Editing a nanobody against a Leifsonia TlpA family reductase

The target is a TlpA family protein disulfide reductase from Leifsonia, or possibly one domain of it: MPNNKPALFYFFTASCSSCVTGAKSVGAGVAKAGSGVQAVAVDLDPGEPVNIINGFMQDVGNPPLSVVRDDGTLLKRFNVDALGLTMVLDRAGRVVYRGVDPSAAQTAQAIAAAGS

The starting binder is a nanobody of 117 residues: EVQLVESGGGLVQPGGSLRLSCAASGGTLSGIWTGWFRQAPGKEREFVAAISWRGGATAYADSVKGRFTISADNSKNTAYLQMNSLKPEDTAVYYCAKFGREGWGDWGQGTLVTVSS

In silico complex, binder last:
């Protein structure tokens, strides 16, 4: 997969109940974009056990996002101020979308915009 | 519900040190992250430091890294910000907050730090 494509970050924790709906919607939008985006689900709790994270991902349908556990680097870098925050960056690393709990359509539209 | 109270601010000369405290009442301070923010007059509130209650992770703004140290004492329901090598640009009202389900919240009233000769 080429490194030169849009990136999507979705910020959650496995204990965040509203993140269940948000992850499903973002996941559906990412699925529409296919290989046109590098999508990452970022667990903001560095101490959350892996089995708990895996359970959350199964509950939301194993969407096509890579899962990472943040050590505070992304919390700081992106000034994360809410669970369910979704960010889309273009190939130059510029933020082209920032919103909480976007719909599948909004997610897909943001990815498309980031690729143009 | 949970209320955070900052203390330890004051007037200090450049190069000096202060230790800020963030004490919680009506609930526990522990959670995902506890953090410190600051706001200088006419500026937006900016991130200073955060500590994770699980995993022991810390994060610092670049402007304070190496000079400030965040810590926490669960038995005292308190977080601390040790500020060393203070500079005039560190002058601000300092706030603590918990990172929870709705992001950063439970903001305290703030404590003023003035770094001036």
């Amino acid at each position: 997969m080429p490194n030169n494509k849009p990136a999507l970050f979705y910020f959650f924790t496995a204990s965040c109940s509203s993140c269940v709906t948000g992850a499903k919607s973002v996941g559906a939008g990412v699925a529409k974009a296919g290989s046109g985006v590098q999508a990452v689900a970022v667990d903001l709790d560095p101490g959350e056990p892996v089995n708990i994270i895996n359970g959350f991902m199964q509950d939301v349908g194993n969407p096509p996002l890579s899962v990472v556990r943040d050590d505070g680097t992304l919390l700081k870098r992106f000034n994360v101020d809410a669970l369910g925050l979704t960010m889309v960056l273009d190939r130059a690393g510029r933020v082209v979308y920032r919103g909480v709990d976007p719909s599948a359509a909004q997610t897909a539209q943001a990815i498309a915009a980031a690729g143009s | 519900e949970v209320q955070l109270v900052e203390s330890g601010g004051g007037l200090v000369q450049p190069g000096g040190s202060l230790r800020l405290s963030c004490a919680a009442s009506g609930g526990t301070l522990s959670g995902i992250w506890t953090g410190w923010f600051r706001q200088a007059p006419g500026k937006e509130r900016e991130f200073v430091a955060a500590i994770s209650w699980r995993g022991g992770a810390t994060a610092y703004a670049d402007s304070v890294k190496g000079r400030f140290t965040i810590s926490a004492d669960n038995s005292k329901n308190t977080a601390y910000l040790q500020m060393n090598s203070l500079k005039p640009e560190d002058t601000a009202v300092y706030y603590c907050a918990k990172f929870g389900r709705e992001g950063w919240g439970d903001w305290g009233q703030g404590t003023l730090v003035t770094v001036s000769s």

The site centers on the target's loop from Leu44 to Pro49, where Pro46 lies between the acidic Asp45 and Glu48. It continues over Asp71 and Gly72, the helical Leu75 and Lys76, and a loop from Val80 to Leu83. Residues are numbered sequentially along each chain, not by an antibody scheme. All structures and changes in binding here come from computation, not experiment.

The nanobody starts with all three binding loops engaged. In CDR1, Trp33 hydrogen bonds to the backbone of target Leu44. In CDR2, Arg54 forms salt bridges with target Asp45 and Glu48. In CDR3, Phe99 meets a hydrophobic patch, while Arg101 and Trp104 hydrogen bond to target Ser17 and the Val80 backbone, respectively. Framework residues Phe47, Tyr60 and Asp62 surround target Lys76. Each variant is made from, and compared with, the best design so far, called the baseline.

For p.Gly55Val, predicted binding to the target is much higher. Gly55 in CDR2 only grazes target Gly47, whereas valine rests against Pro46, and binder Arg54 now packs against Glu48. A small branched side chain probably helps by covering more of the nonpolar proline ring. This variant becomes the baseline.

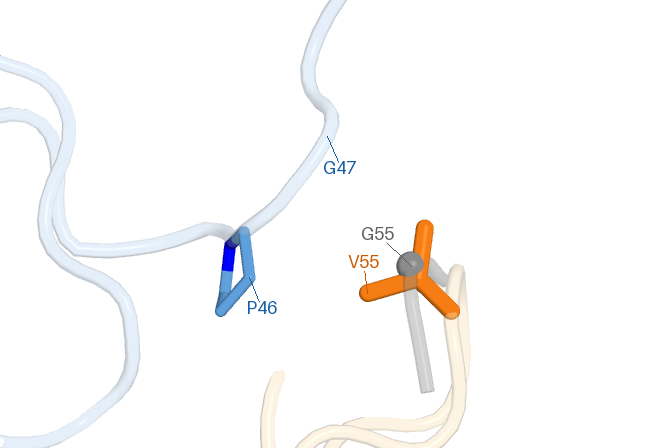
The p.Gly55Val edit is shown with the old residue in gray, the new one in orange, and target Pro46 and Gly47 in blue. Throughout, dashed lines are the polar contacts of just the one model drawn; the text follows the consensus of the predictions, so the two can differ.

Following p.Ser52Tyr + p.Arg101Phe, the target is expected to be bound far worse than by the baseline. Ser52 in CDR2 lies against target Pro46, while Arg101 now only brushes Ser17 and Leu83. The variant cannot be placed reliably on the target, so its contacts are unknown. Tyrosine may crowd the proline, but either edit could be responsible.

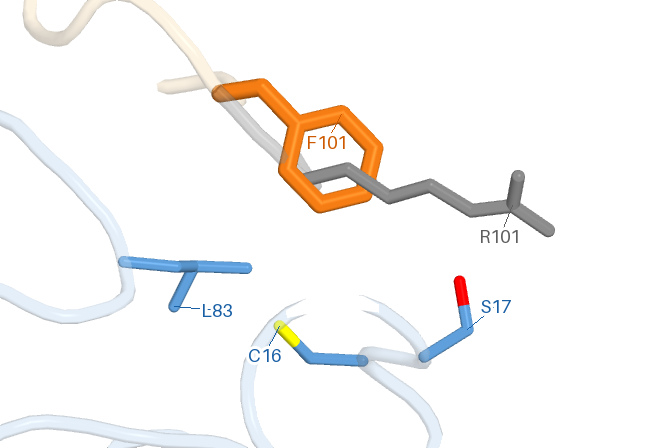
The p.Arg101Phe edit is shown with target Cys16, Ser17 and Leu83.

Against the baseline, p.Arg54Tyr + p.Phe99Val is predicted to leave the nanobody a far poorer binder. Arg54 pairs with target Asp45, and Phe99 sits among target Leu44, Leu75, Val80 and Leu83. No dependable complex emerges. Removing a positive charge and shrinking a hydrophobic side chain could each be costly, and this pair does not separate them.

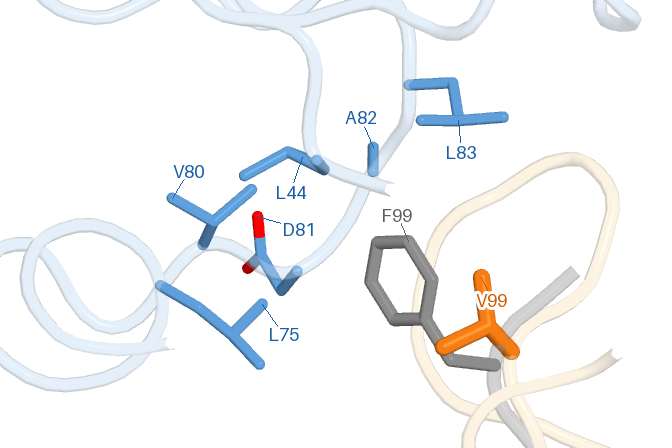
The p.Phe99Val edit is overlaid on the baseline pose near target Leu44, Leu75, Val80 and Leu83.

For the binder carrying p.Ala59Gly, the modelled association is strongly disfavored relative to the baseline. Ala59 in CDR2 touches target Gly72, and without its methyl group the binding geometry becomes uncertain. A target glycine allows close approach, so the methyl may fill a tight gap. Glycine could also loosen the binder's own backbone.

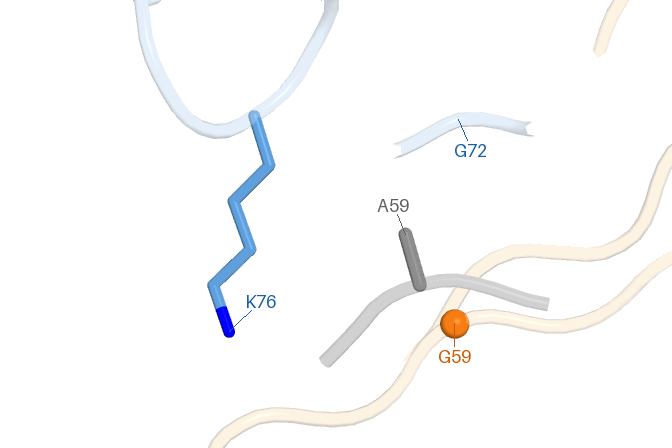
The p.Ala59Gly edit is shown with target Gly72 and Lys76.

With p.Phe99Tyr + p.Gly103Leu, the binder likely ranks far below the baseline in predicted binding. These CDR3 edits add a hydroxyl to the ring in the target's hydrophobic patch, and a bulky side chain where glycine skims target Asp81, Ala82 and Leu83. The variant has no convincing bound arrangement, and either the polarity or the bulk might account for that.

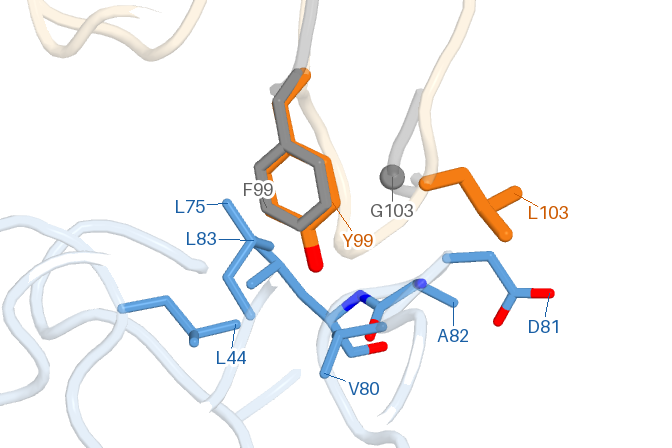
The p.Phe99Tyr + p.Gly103Leu edits are overlaid on the baseline pose near target Leu44, Leu75 and Val80 to Leu83.

Judged against the baseline, the p.Phe99Val variant's computed hold on the target is far looser. This edit is therefore damaging even with binder Arg54 intact. Its new contacts cannot be trusted, but valine is presumably too short to span target Leu44, Leu75, Val80 and Leu83 as the phenyl ring does.

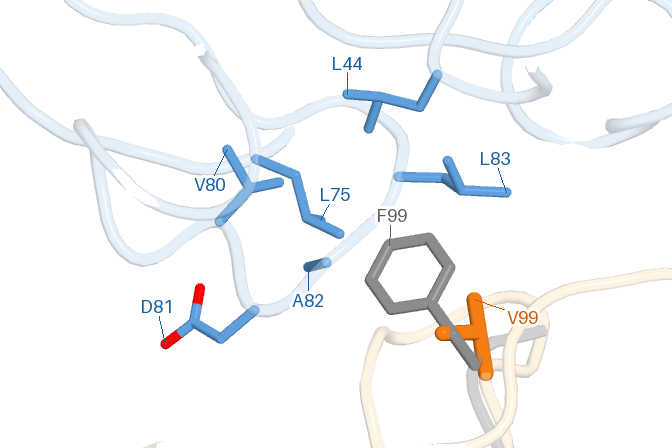
The p.Phe99Val edit is overlaid on the baseline pose among target Leu44, Leu75, Val80 and Leu83.

For p.Arg54Lys + p.Arg101His, predicted binding is lower. Lysine keeps the salt bridge to target Asp45 and packs against that residue, but lacks arginine's packing with Gly47 and Glu48. Histidine stays at the margin, near target Cys16 and Leu83. The narrower reach of lysine is a plausible cause, although the histidine may contribute.

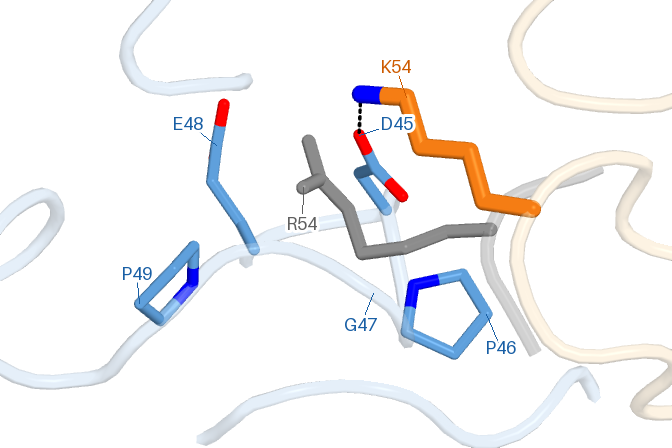
The p.Arg54Lys edit is shown with target Asp45 to Pro49.

Following p.Phe99Tyr, the target is expected to be bound much less well than by the baseline. The only addition is a hydroxyl, yet the nanobody no longer settles into a clear position. Burying a hydroxyl without a hydrogen bond partner is costly, so the target's leucines and valine around this ring may offer it neither a partner nor room.

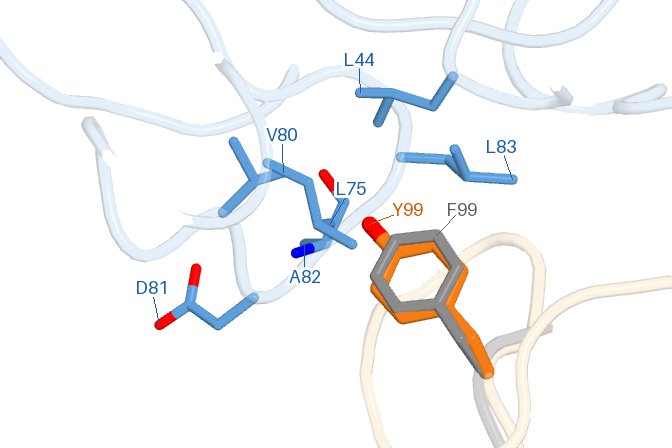
The p.Phe99Tyr edit is overlaid on the baseline pose near target Leu44, Leu75, Val80 and Leu83.

Against the baseline, p.Arg101Ser + p.Gly105Thr is predicted to make the nanobody a better binder. In CDR3, Arg101 has only glancing contact with target Ser17 and Leu83, and serine just reaches Leu83. Position 105 makes no lasting target contact before or after, so the contacts do not explain the gain. The pair might steady the loop, but neither edit can be credited alone. Both join Val55 in the new baseline.

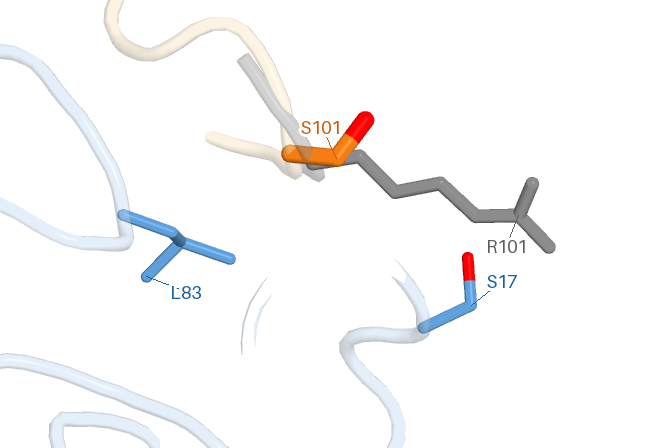
The p.Arg101Ser edit is shown with target Ser17 and Leu83.

For the binder carrying p.Trp33Arg, association is computed to be far less favorable than for the baseline. Besides its hydrogen bond to the target's Leu44 backbone, Trp33 lies against Pro46, Asp71, Gly72 and Leu75. The arginine variant yields no reliable complex. Arginine can donate hydrogen bonds too, but probably cannot replace the broad, rigid indole surface, even with an aspartate nearby.

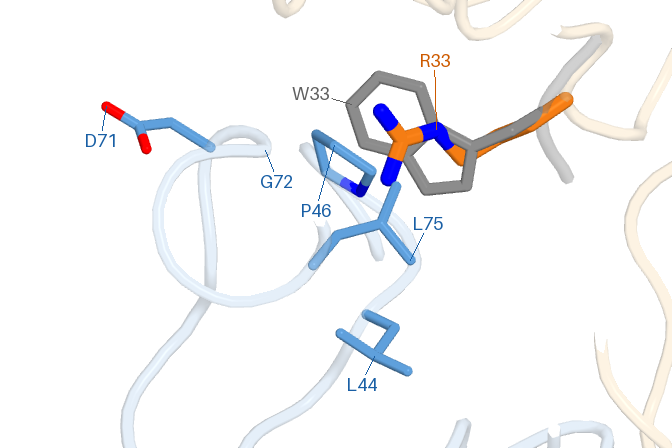
The p.Trp33Arg edit is overlaid on the baseline pose near target Leu44, Pro46, Asp71, Gly72 and Leu75.

With p.Arg54Lys, the binder is predicted to rank below the baseline. Lysine retains the salt bridge to target Asp45 and packs against Asp45 and Gly47, and binder Val55 gains contact with Gly47. The contact with target Glu48 is lost. With the edit now isolated, charge alone appears insufficient, and arginine's longer, flat-ended side chain seems to suit this loop better.

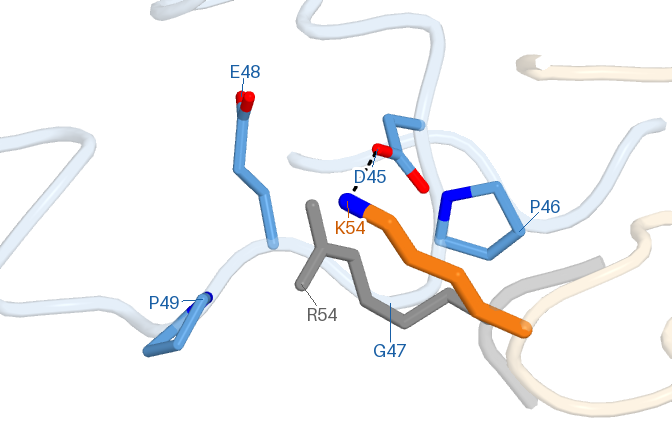
The p.Arg54Lys edit is shown beside target Asp45, Gly47 and Glu48.

Judged against the baseline, the p.Phe99Arg variant's modelled hold is much looser. In this baseline Phe99 touches target Asp81 as well as the hydrophobic patch, while the arginine variant's placement is unresolved. Any attraction to Asp81 is probably outweighed by the cost of putting a charge among nonpolar side chains.

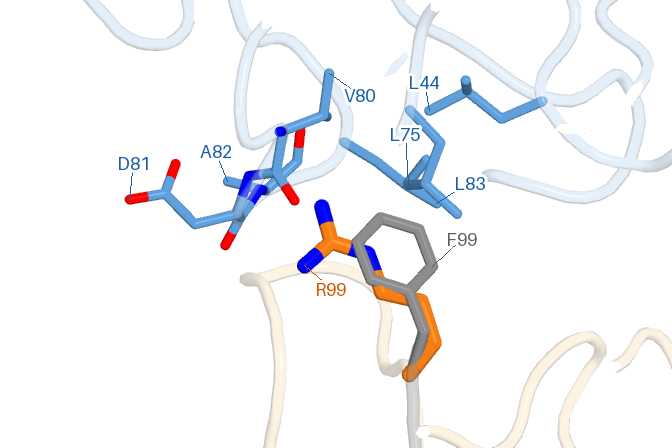
The p.Phe99Arg edit is overlaid on the baseline pose near target Leu44, Leu75 and Val80 to Leu83.

For p.Ile32Asn + p.Ala57Ile, predicted binding is far lower. Ile32 in CDR1 rests on target Asp45, and Ala57 in CDR2 on Pro46. There is no trustworthy structure from which to read the new contacts. Asparagine may give up useful packing, or isoleucine may be too large beside the proline, and the two effects cannot be told apart.

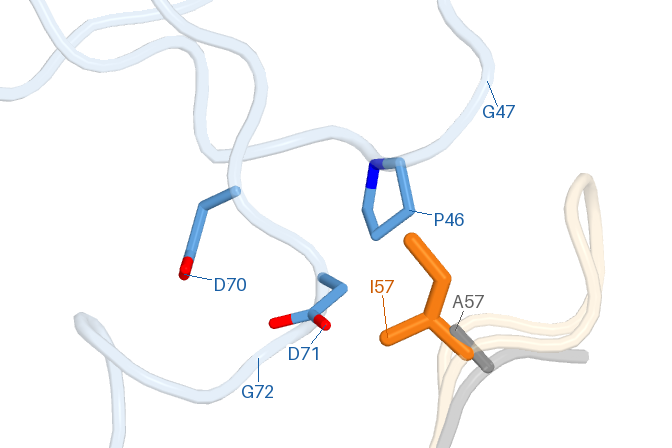
The p.Ala57Ile edit is overlaid on the baseline pose near target Pro46, Gly47 and Asp70 to Gly72.

Following p.Arg54Gly, the target is expected to be bound worse than by the baseline. Glycine gives up the salt bridge to target Asp45 and the packing with Gly47 and Glu48, and makes no stable contact in return. The nanobody still docks, which suggests that Arg54 strengthens an interface largely positioned by other residues.

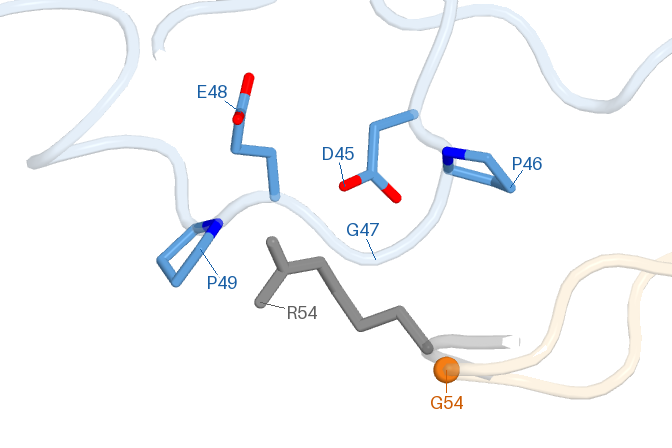
The p.Arg54Gly edit is shown with target Asp45 to Pro49.

Against the baseline, p.Ile32Asn + p.Trp33Lys is predicted to give a much poorer binder. The edits replace the CDR1 side chains that cover target Leu44 to Pro46 and reach Leu75, leaving the binding mode undefined. Loss of the indole would fit the earlier result with arginine at position 33, but the share due to asparagine is unknown.

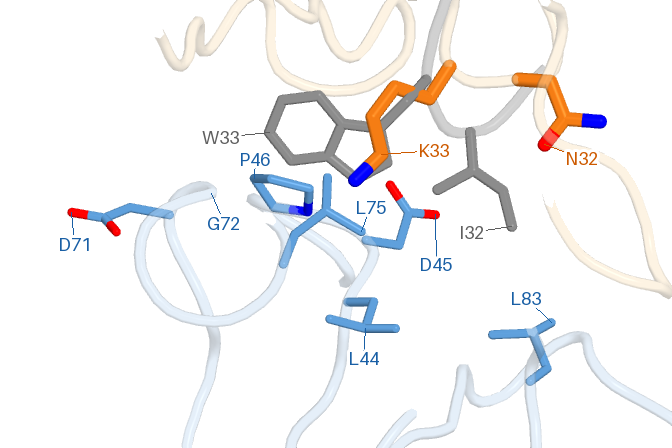
The p.Ile32Asn + p.Trp33Lys edits are overlaid on the baseline pose near target Leu44 to Pro46, Asp71, Gly72 and Leu75.

For the binder carrying p.Val55Pro + p.Gly103Glu, modelled association is heavily disfavored relative to the baseline. Val55 covers target Pro46, and Gly103 lightly touches target Asp81 and Ala82. The variant finds no secure fit. Proline could distort the CDR2 turn, while glutamate could be crowded or repelled by Asp81.

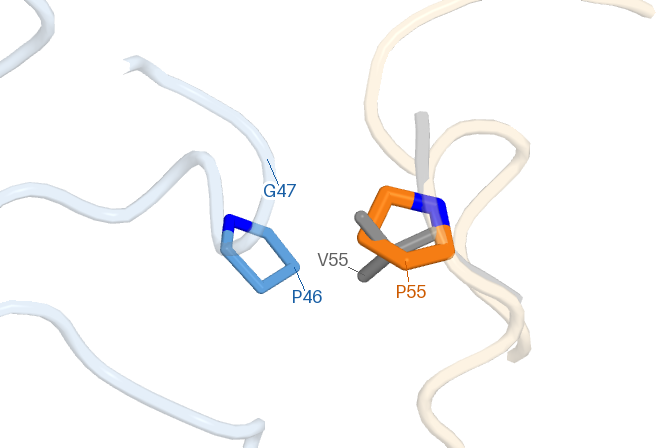
The p.Val55Pro edit is shown with target Pro46 and Gly47.

With p.Thr34Ser + p.Trp53Ser, the binder is expected to rank far below the baseline. Neither position, in CDR1 and CDR2 respectively, consistently touches the target before or after. Yet binder Arg54 loses its packing with target Glu48, Tyr60 its backbone hydrogen bond to Lys76, and Phe99 its contact with Leu75. Binder Ser101 gains packing with target Ser15, and Glu102 a hydrogen bond to Ser17. One or both original residues may support the shape of the binding loops.

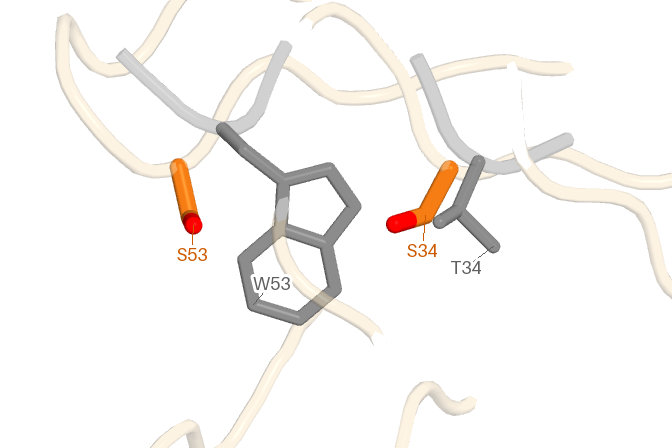
The p.Thr34Ser + p.Trp53Ser edits are shown, with no target residue close enough to draw.

Judged against the baseline, the p.Phe99Leu variant's predicted hold is far looser. Where phenylalanine spans the target's hydrophobic patch, leucine merely grazes Leu75. Binder Ile32 and Arg54 gain packing with target Thr13 and Asp45, respectively, but Arg54 loses Glu48 and binder Ala57 loses Pro46. Since leucine is also hydrophobic, the ring's size and flat shape appear to matter.

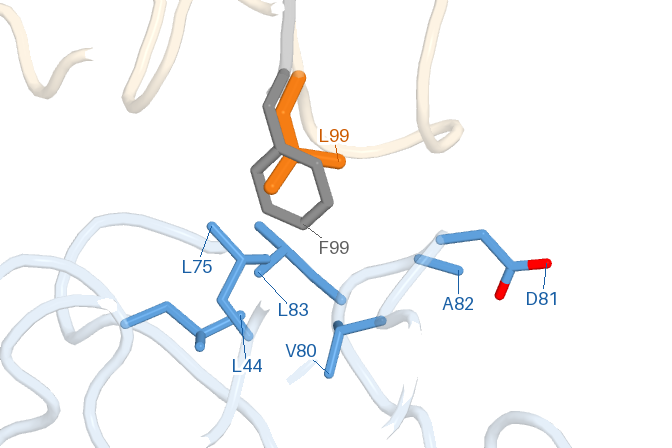
The p.Phe99Leu edit is shown with target Leu44, Leu75, Val80 and Leu83.

For p.Gly103Leu, computed binding is much lower. Gly103 makes only slight contact with target Asp81 and Ala82, yet leucine here leaves no well-defined complex, even with binder Phe99 intact. There may be no room for a side chain, or CDR3 may need backbone angles that glycine adopts most easily.

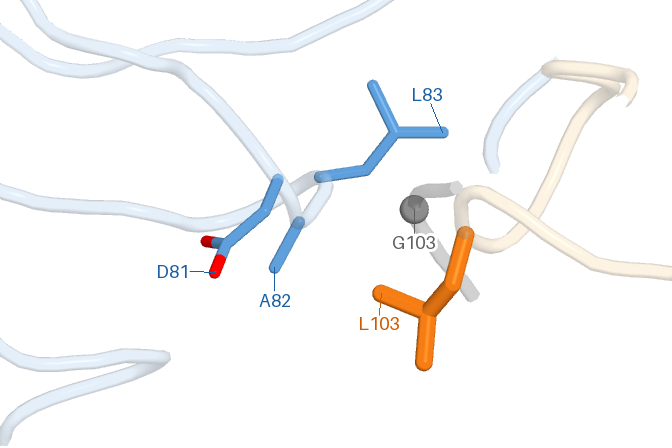
The p.Gly103Leu edit is shown with target Asp81, Ala82 and Leu83.

The best design carries p.Gly55Val + p.Arg101Ser + p.Gly105Thr. It is predicted to bind far better than the start, with moderate confidence in its modelled interface.

Its sequence is: EVQLVESGGGLVQPGGSLRLSCAASGGTLSGIWTGWFRQAPGKEREFVAAISWRVGATAYADSVKGRFTISADNSKNTAYLQMNSLKPEDTAVYYCAKFGSEGWTDWGQGTLVTVSS

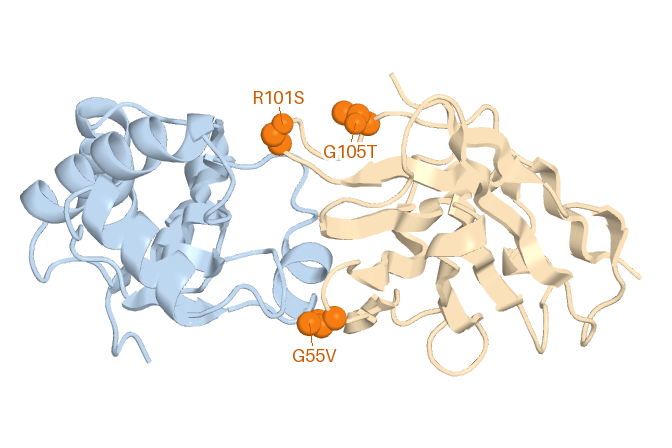
The whole final complex shows the target in pale blue and the binder in pale orange, with side chains that differ from the start as orange spheres.

The predictions favor a binder built around two aromatic residues: Trp33, which bonds to the target's Leu44 backbone, and Phe99, which covers target Leu44, Leu75, Val80 and Leu83. They favor valine at binder position 55 against target Pro46, alanine at 59 against Gly72, and arginine at 54 along Asp45 to Glu48. Binder Ser101 and Thr105 are favored as a pair. Binder Ile32, Ser52 and Ala57 are retained but edited only in combination, while Trp104 and the framework residues around target Lys76 are untested.

The predictions argue against smaller, more polar or charged replacements for the binder's Phe99, a basic residue in place of Trp33, and bulk at Gly103. They also disfavor trimming Thr34 and Trp53 together, even though neither makes steady contact with the target.